Fitting a nanobody to 4-carboxymuconolactone decarboxylase

The surface this nanobody covers is built mostly from helices, with a few loop residues among them, and it mixes hydrophobic, polar and charged side chains. It belongs to 4-carboxymuconolactone decarboxylase from Rhodobacterales, and the sequence here may be a single domain of that protein.

Target sequence: MNSKIKLGMKTRKSVLGKDHLDKVSENITDLDKPFQEFITEYAWGNVWSNPKLSKRERSMLTLVILASQGSYEEFKLHVKACRNTETSPDDMIEAMMHVAIYAGLPKANSAIKLIKEEIKLWN

Starting nanobody: QVQLQESGGGLVQTGGSLRLSCKASGRTFSRLALAWSRQAPGKQREFVASILWDEGRTYYSGSVKGRFTVSRDNAKETVYLQMNDLKPEDSAVYYCAALELLPGSLGGSFKIYWGRGTQVTVSS

Co-folded model of the target and the binder:
């Protein structure tokens, strides 16, 4: 296992959590294994592991991109990840203000609804 | 939506060759990882080969490595499976698959689209 994949697995676990990673691992087949390794290496081992931006900053950027694209299932995953990246509910709402201005109020409103639903589940 | 249509199956003698094609539509082709699987009667569907959108990254099952070659032509939105030195145990319905990479799919949740399949029969 190359060093970028090992680093990527560590970072992926720290951001998305063990439970999510376990579900992914349970469902990996020969069909998607090379794809999963590519994601782990390049997205997690390269981009997310680069300390130039904090994990909090990377979470906020990710939320803005996903909300702007209407990718709400992936958006919910990354709202859950915010507990692990020290991205507060206030941070999430401020990021959605950028979505409102640059991608439109309806997308921001939909995204804020999903944030509210997730933070109700927090202790 | 991704729609996949396989072609190029048929009857071939042992030691022969076939080239399967799979046309993909409904998404930007360059964002799809493509794969081939096969299913013989009474058996589970098994992985054959895949090709990522990353140049040069291909993967093969042990049973076909060295005999089969997967390739893609992004301009034609088509993935190919060149099958050489065919054996009776290669007889199966061959399925094309596309794995859609979405923003945020970095969590490892992919949407997988399947074609309807094409029959390959290798006679003795």
């Amino acid at each position: 296992m190359n060093s970028k994949i090992k680093l990527g697995m560590k970072t992926r676990k720290s951001v998305l959590g063990k439970d999510h990673l376990d579900k992914v691992s349970e469902n990996i087949t020969d069909l998607d294994k090379p794809f999963q390794e590519f994601i782990t290496e390049y997205a997690w081992g390269n981009v997310w592991s680069n300390p130039k931006l904090s994990k909090r900053e990377r979470s906020m950027l990710t939320l803005v991109i996903l909300a702007s694209q209407g990718s709400y299932e992936e958006f919910k995953l990354h709202v859950k990840a915010c507990r692990n990246t020290e991205t507060s509910p206030d941070d999430m709402i401020e990021a959605m203000m950028h979505v409102a201005i640059y991608a439109g109020l309806p997308k921001a409103n939909s995204a804020i609804k999903l944030i509210k639903e997730e933070i109700k589940l927090w202790n | 939506q991704v729609q996949l249509q396989e072609s190029g199956g048929g009857l071939v003698q042992t030691g022969g060759s076939l080239r399967l094609s799979c046309k993909a539509s409904g998404r930007t082709f360059s964002r799809l990882a493509l794969a081939w699987s096969r299913q013989a009667p009474g058996k589970q569907r098994e992985f054959v080969a895949s090709i990522l959108w990353d140049e040069g990254r291909t993967y093969y099952s042990g049973s076909v490595k060295g005999r089969f070659t997967v390739s893609r032509d992004n301009a034609k939105e088509t993935v190919y499976l060149q099958m050489n030195d065919l054996k009776p145990e290669d007889s199966a319905v061959y399925y094309c698959a596309a794995l859609e990479l979405l923003p945020g799919s970095l969590g490892g949740s992919f949407k997988i689209y399947w074609g309807r399949g094409t029959q390959v029969t290798v006679s003795s």

Every structure here is computed, as is every verdict on whether a swap helps or hurts binding, and none of it is measured. Residues are numbered straight along each chain, with no antibody numbering scheme. Each variant is compared with the baseline, the best design up to that point. The first baseline is the starting nanobody, which cannot be placed on the target with any confidence.

Predicted affinity for the P103Y variant stays about the same. The swap trades a rigid proline in CDR3, the binder's third hypervariable loop, for a large aromatic side chain. Neither version settles on the target, so there are no contacts to compare, and P103 stays.

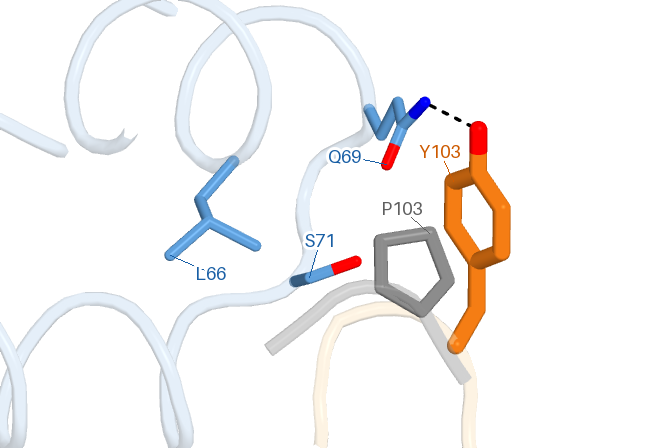
P103Y near target L66, Q69 and S71, with the old side chain in gray, the new one in orange and the target's residues in blue. These views use one predicted model apiece and draw its polar contacts as dashes; some don't hold up in repeat predictions, and the text doesn't count them.

Once S50H and R57I are introduced in CDR2, the modelled interaction weakens. One swap adds bulk and the other removes a positive charge, but with no reliable pose, neither can be singled out. Both are dropped.

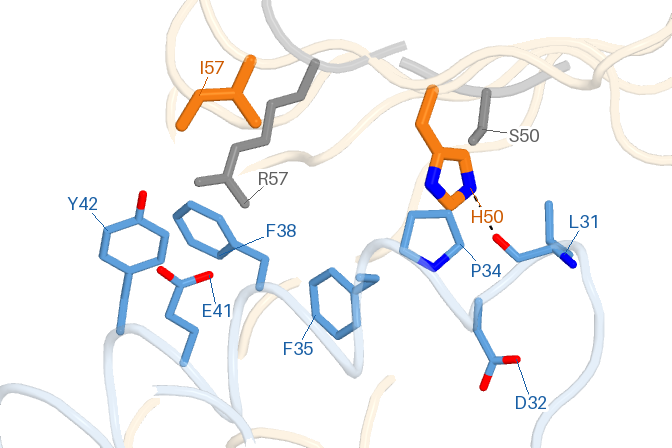
S50H and R57I, with target residues including P34, F35, F38 and E41.

F110G, in CDR3, is predicted to impair binding. Glycine removes the whole side chain and loosens the backbone, and either change could be costly. The placement is still too uncertain to say which, and the baseline keeps F110.

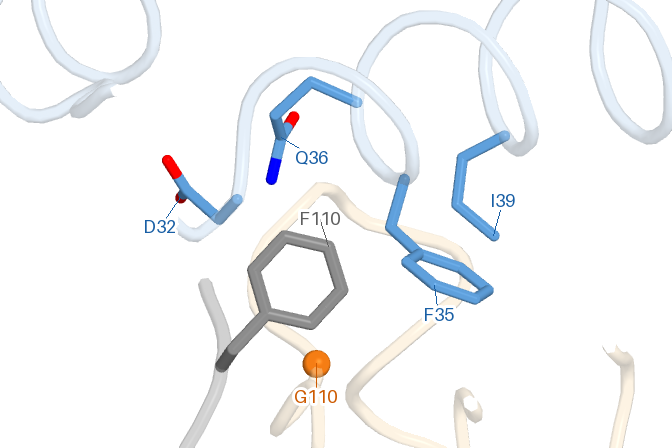
F110G beside target D32, F35, Q36 and I39.

The variant with D54S in CDR2 and G107R in CDR3 is expected to bind less tightly than the baseline. Together the swaps make the binder more positive, but there is no dependable interface to explain the loss, and neither is kept.

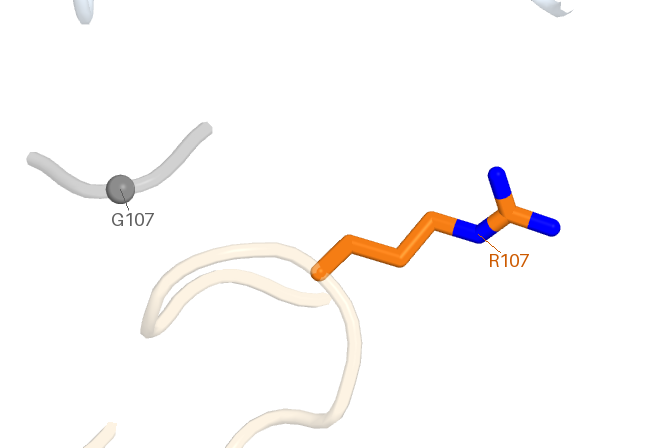
G107R, with the old binder laid onto the new pose and no target residue close enough to draw.

For S105R, computed affinity is roughly unchanged. A long, charged side chain replaces a small polar one in CDR3, yet the binder still finds no definite position. S105 remains.

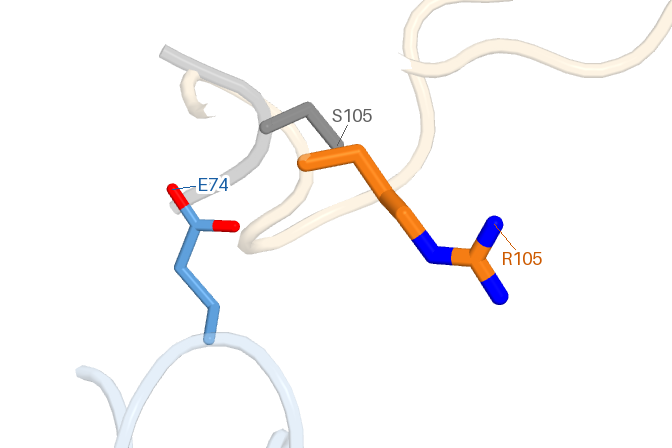
S105R and target E74.

With A97K in place, the predicted interaction weakens. This position lies at the base of CDR3, where a lysine may be hard to accommodate, though no trustworthy pose is available to support that guess. The starting design is still the baseline.

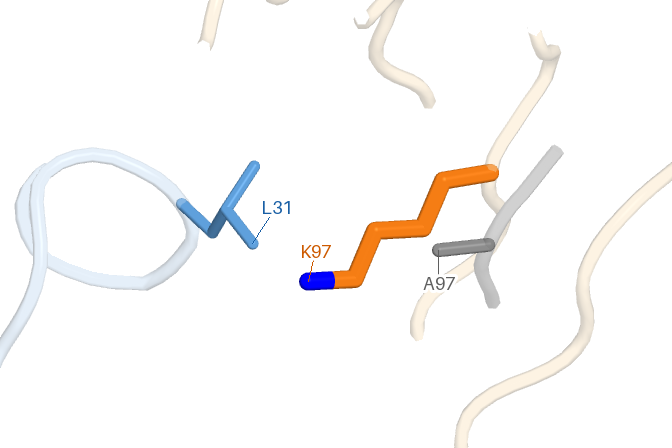
A97K and target L31.

The CDR3 swaps L101I, G107Y and I112L together improve predicted binding by a wide margin, and the nanobody now takes up a well-defined pose. Binder I101 rests against target F35 and I39, and binder L112 meets target L31. The new Y107 lies among target L16, E74, L77 and H78, hydrogen bonding to H78 and, through its backbone, to H20.

Tyrosine suits such a mixed site, since it offers a ring to the leucines and a hydroxyl to polar neighbors. The swaps arrive together, though, so this variant alone cannot divide the credit. All three enter the new baseline.

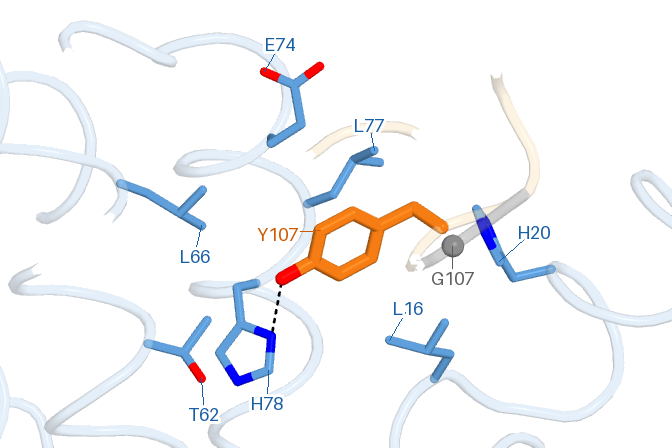
G107Y among target L16, H20, E74, L77 and H78.

The G108L variant is predicted to bind far less tightly than this baseline. Binder G108 makes a backbone hydrogen bond to target Q36, and with leucine there the pose as a whole becomes unreliable. The loop probably needs either the close approach or the backbone angles that glycine allows. G108 stays.

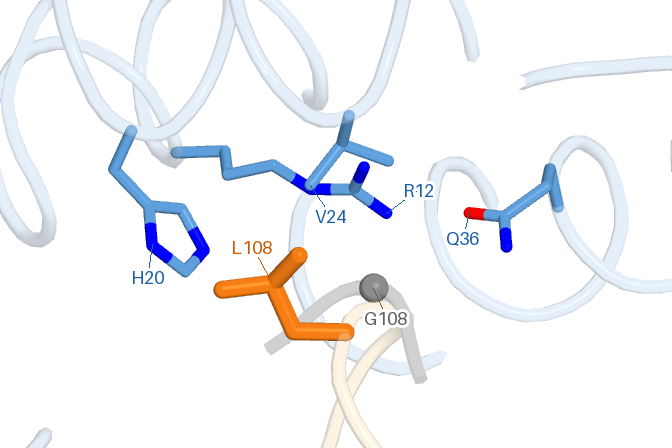
G108L with target R12, H20, V24 and Q36.

Predicted affinity for the I101K variant falls steeply. The binder's isoleucine sits against target F35 and I39, and with lysine the nanobody no longer has a clear placement. A likely reason is that these hydrophobic side chains offer nothing to compensate a charge. The swap is discarded.

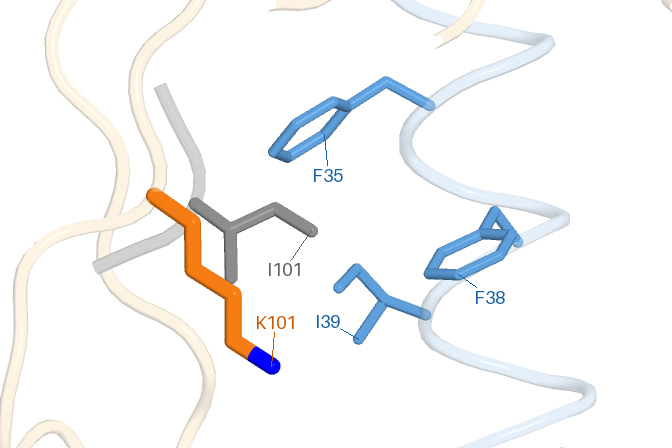
I101K near target F35, F38 and I39, with the variant laid onto the earlier design's pose.

Once Y107G restores the original glycine, the modelled interaction weakens, although the pose survives. The backbone at 107 still hydrogen bonds to target H20 and now also to R12 and E74, but the ring's contacts with L16, L77 and H78 are gone. Binder P103 and G104 lose their hold on target E74 and binder S105 leaves I39, while binder L99 picks up L31. This isolates the tyrosine as a real contributor to the prediction, one that the extra backbone bonds do not replace. Y107 is retained.

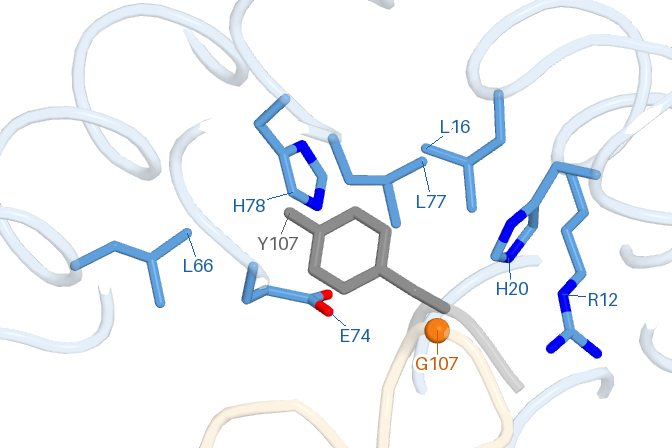
Y107G with target R12, L16, H20, E74, L77 and H78.

I101N and G108H together are predicted to impair binding severely. The model no longer locates the binder reliably, so neither the contact from 101 to target F35 and I39 nor the bond from 108 to Q36 can be recovered. A polar residue at 101 and bulk at 108 each echo an earlier loss, and either could be responsible. The baseline is unchanged.

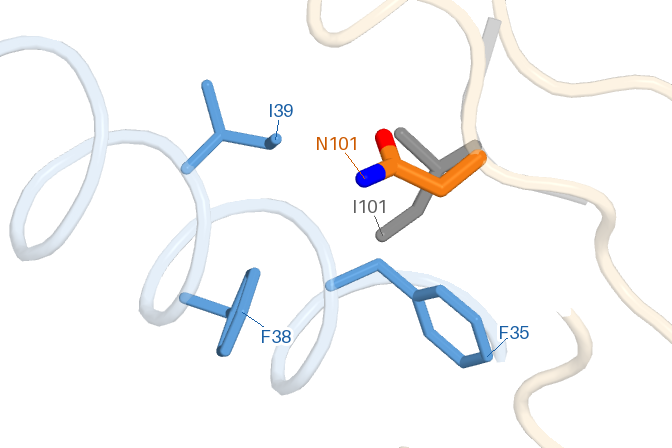
I101N near target F35, F38 and I39.

The Y107F variant is expected to hold the target less tightly than the baseline. Phenylalanine keeps the ring against target L16, E74, L77 and H78, brushes H20 and preserves the backbone bond to it. The hydrogen bond to H78 disappears, however, as do the bond from binder G104 to target E74 and the contact from binder L106 to A43. Since the only chemical difference is the hydroxyl, the site appears to want that group as well as the ring. Tyrosine stays.

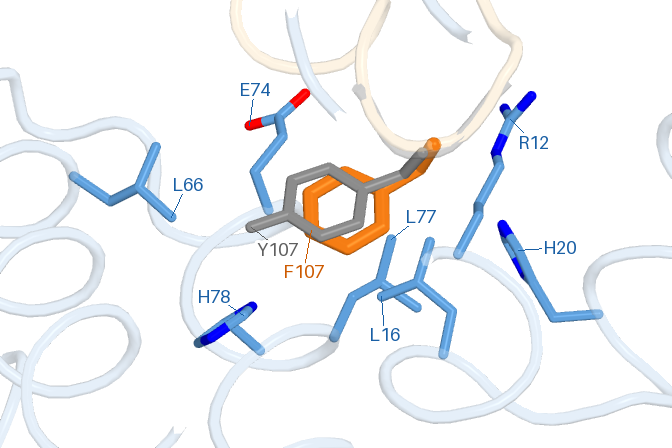
Y107F with target L16, H20, E74, L77 and H78.

Computed affinity for the L106A variant goes up. The binder's leucine touches target A43 and makes a backbone hydrogen bond to W44. Alanine gives up A43 but keeps that bond, nestles against W44 and adds a backbone bond to target R12. The smaller side chain may let this stretch of CDR3 sit closer to the target. The gain comes despite the loss of hydrogen bonds from binder R57 to target Y42 and from binder G104 to E74, and A106 joins the baseline.

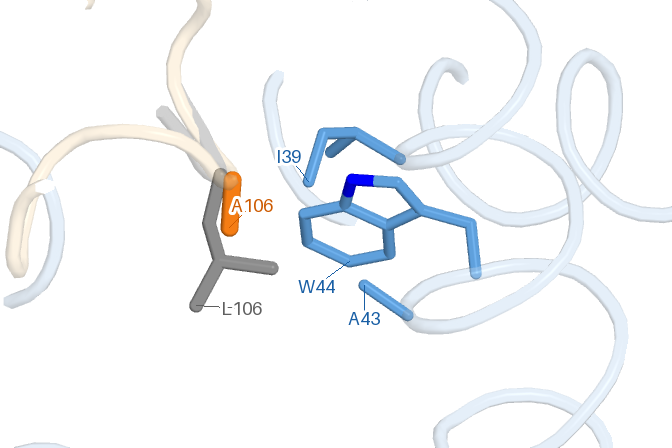
L106A beside target I39, A43 and W44.

When L99I, G104S and F110L are introduced in CDR3, the predicted interaction weakens sharply. Position 99 keeps target F35 but loses D32, and position 110 keeps D32 but trades F35 for Q36. S104 presses on target E74, which the glycine only grazes. Elsewhere, binder I101 and S105 both come off F35, and binder L52 leaves P34. The broad retreat from target F35 is a plausible cause, though it cannot be pinned on one swap. None is carried forward.

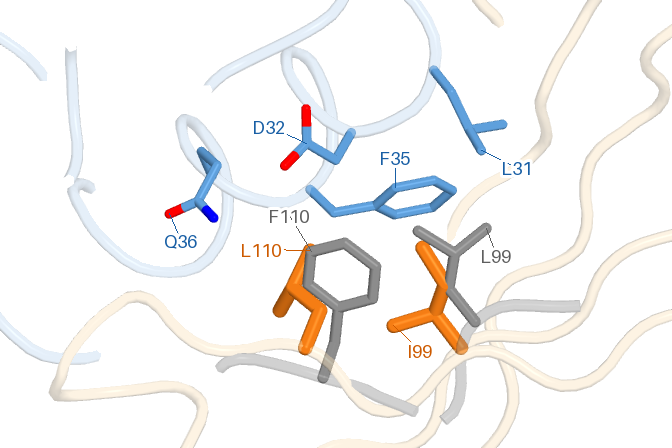
L99I and F110L with target L31, D32, F35 and Q36.

Y107M, G108L and F110L in combination are predicted to do heavy damage to binding. In the baseline these positions reach the target's H78 site, Q36 and the D32 and F35 pair, respectively, while the variant has no credible pose. G108L has a similar effect on its own, so little can be learned here about the methionine or about leucine at 110. All three are set aside.

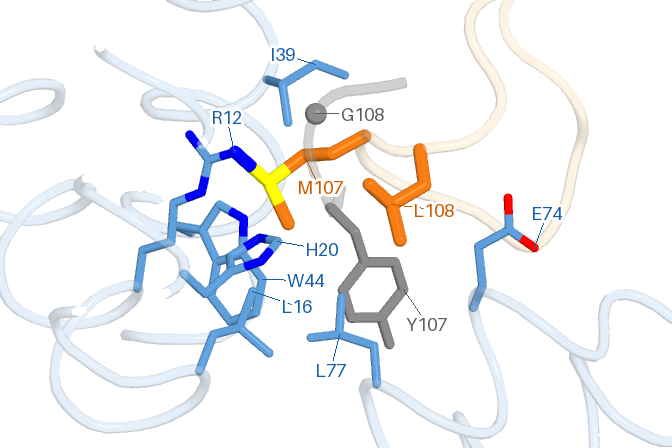
Y107M and G108L, with target residues including R12, L16, H20, W44 and L77.

The complex with the S109V variant is modelled as much weaker than the baseline's. Binder S109 only skims target F35 and E74, and valine makes no consistent contact at all. Such marginal contacts do not explain so large a loss. Perhaps the branched side chain disturbs the shape of the loop next to G108. The serine is kept.

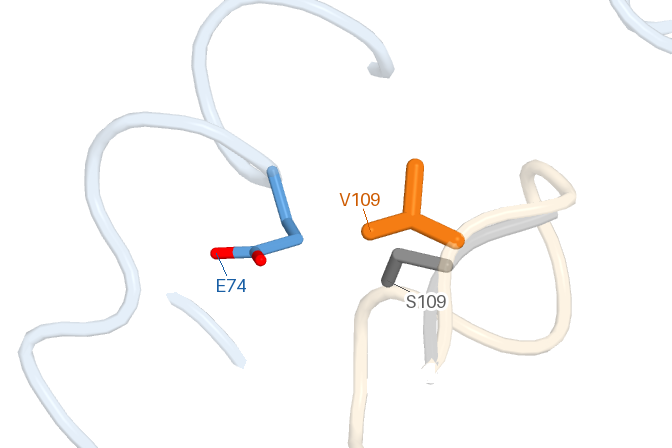
S109V and target E74.

Predicted affinity for the variant with I101L and L102S rises. Position 101 returns to its original leucine and leans on target F35, just as the isoleucine does by this stage. Position 102 has no lasting contact with the target as either leucine or serine. The contacts therefore leave the gain unexplained, though replacing an unused hydrophobic side chain with a small polar one could suit the loop. The pair goes into the baseline together.

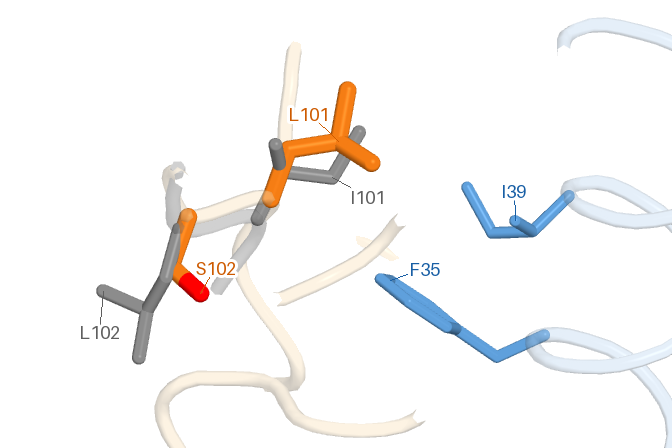
I101L and L102S with target F35 and I39.

Once F110V is introduced, the computed interaction strengthens. Valine touches target D32 and F35 just as phenylalanine does, and the one contact lost is a brush between binder Y107 and target L66. An aromatic ring is evidently unnecessary here, and a compact side chain may fit more easily. Smaller is not always better, since glycine at 110 lowers predicted binding in the starting design. V110 is adopted.

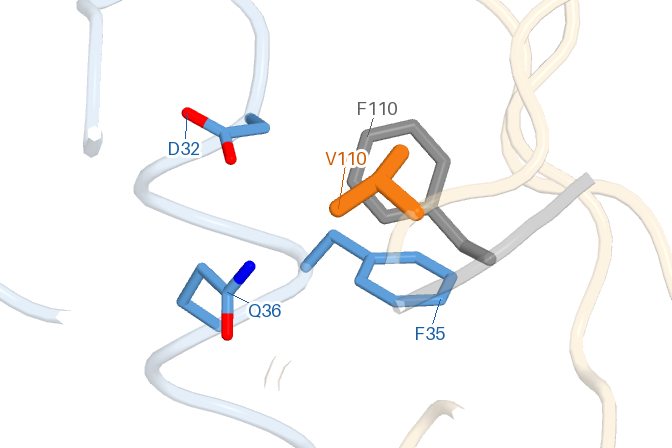
F110V beside target D32, F35 and Q36.

That variant is the best design overall, with a confidently modelled interface and far better predicted binding than the start. Its net swaps are L102S, L106A, G107Y, F110V and I112L, all in CDR3.

Final nanobody: QVQLQESGGGLVQTGGSLRLSCKASGRTFSRLALAWSRQAPGKQREFVASILWDEGRTYYSGSVKGRFTVSRDNAKETVYLQMNDLKPEDSAVYYCAALELSPGSAYGSVKLYWGRGTQVTVSS

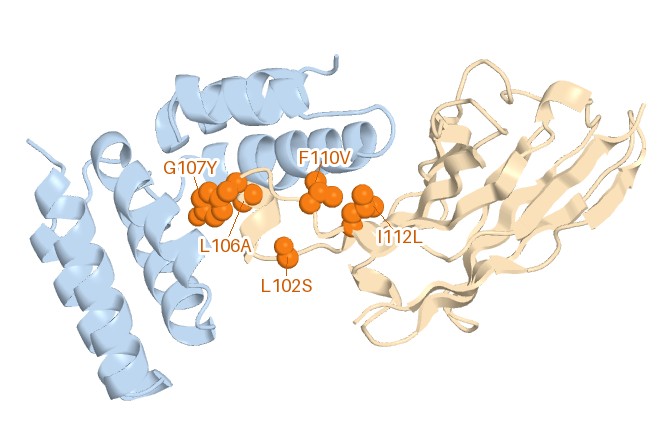
The whole final complex, with the target in pale blue, the binder in pale orange and the side chains that differ from the start as orange spheres.

On this target, the predictions favor a binder that covers the hydrophobic patch around F35. Binder L99, L101, S105 and V110 from CDR3 and W53 from CDR2 all converge on that residue. Position 101 does well with leucine or isoleucine, and valine is the best of the residues tried at 110. Around the patch, binder L52 and Y59 cover target P34, while L112 and the framework residues F47 and W114 gather on target L31. Binder R57 adds a salt bridge to target E41, although no variant tests these surrounding contacts individually.

The predictions also favor tyrosine at binder position 107, with its ring against target L16 and L77 and a hydrogen bond to H78. Its neighbors do best small: alanine at 106, glycine at 108 and serine at 109. In that arrangement, the backbone from 106 to 108 hydrogen bonds to target R12, W44, H20 and Q36. The things to avoid, by the same predictions, are a charge at 101, the loss of the ring or hydroxyl at 107, bulk at 108, valine at 109, and combinations of swaps that draw CDR3 away from target F35.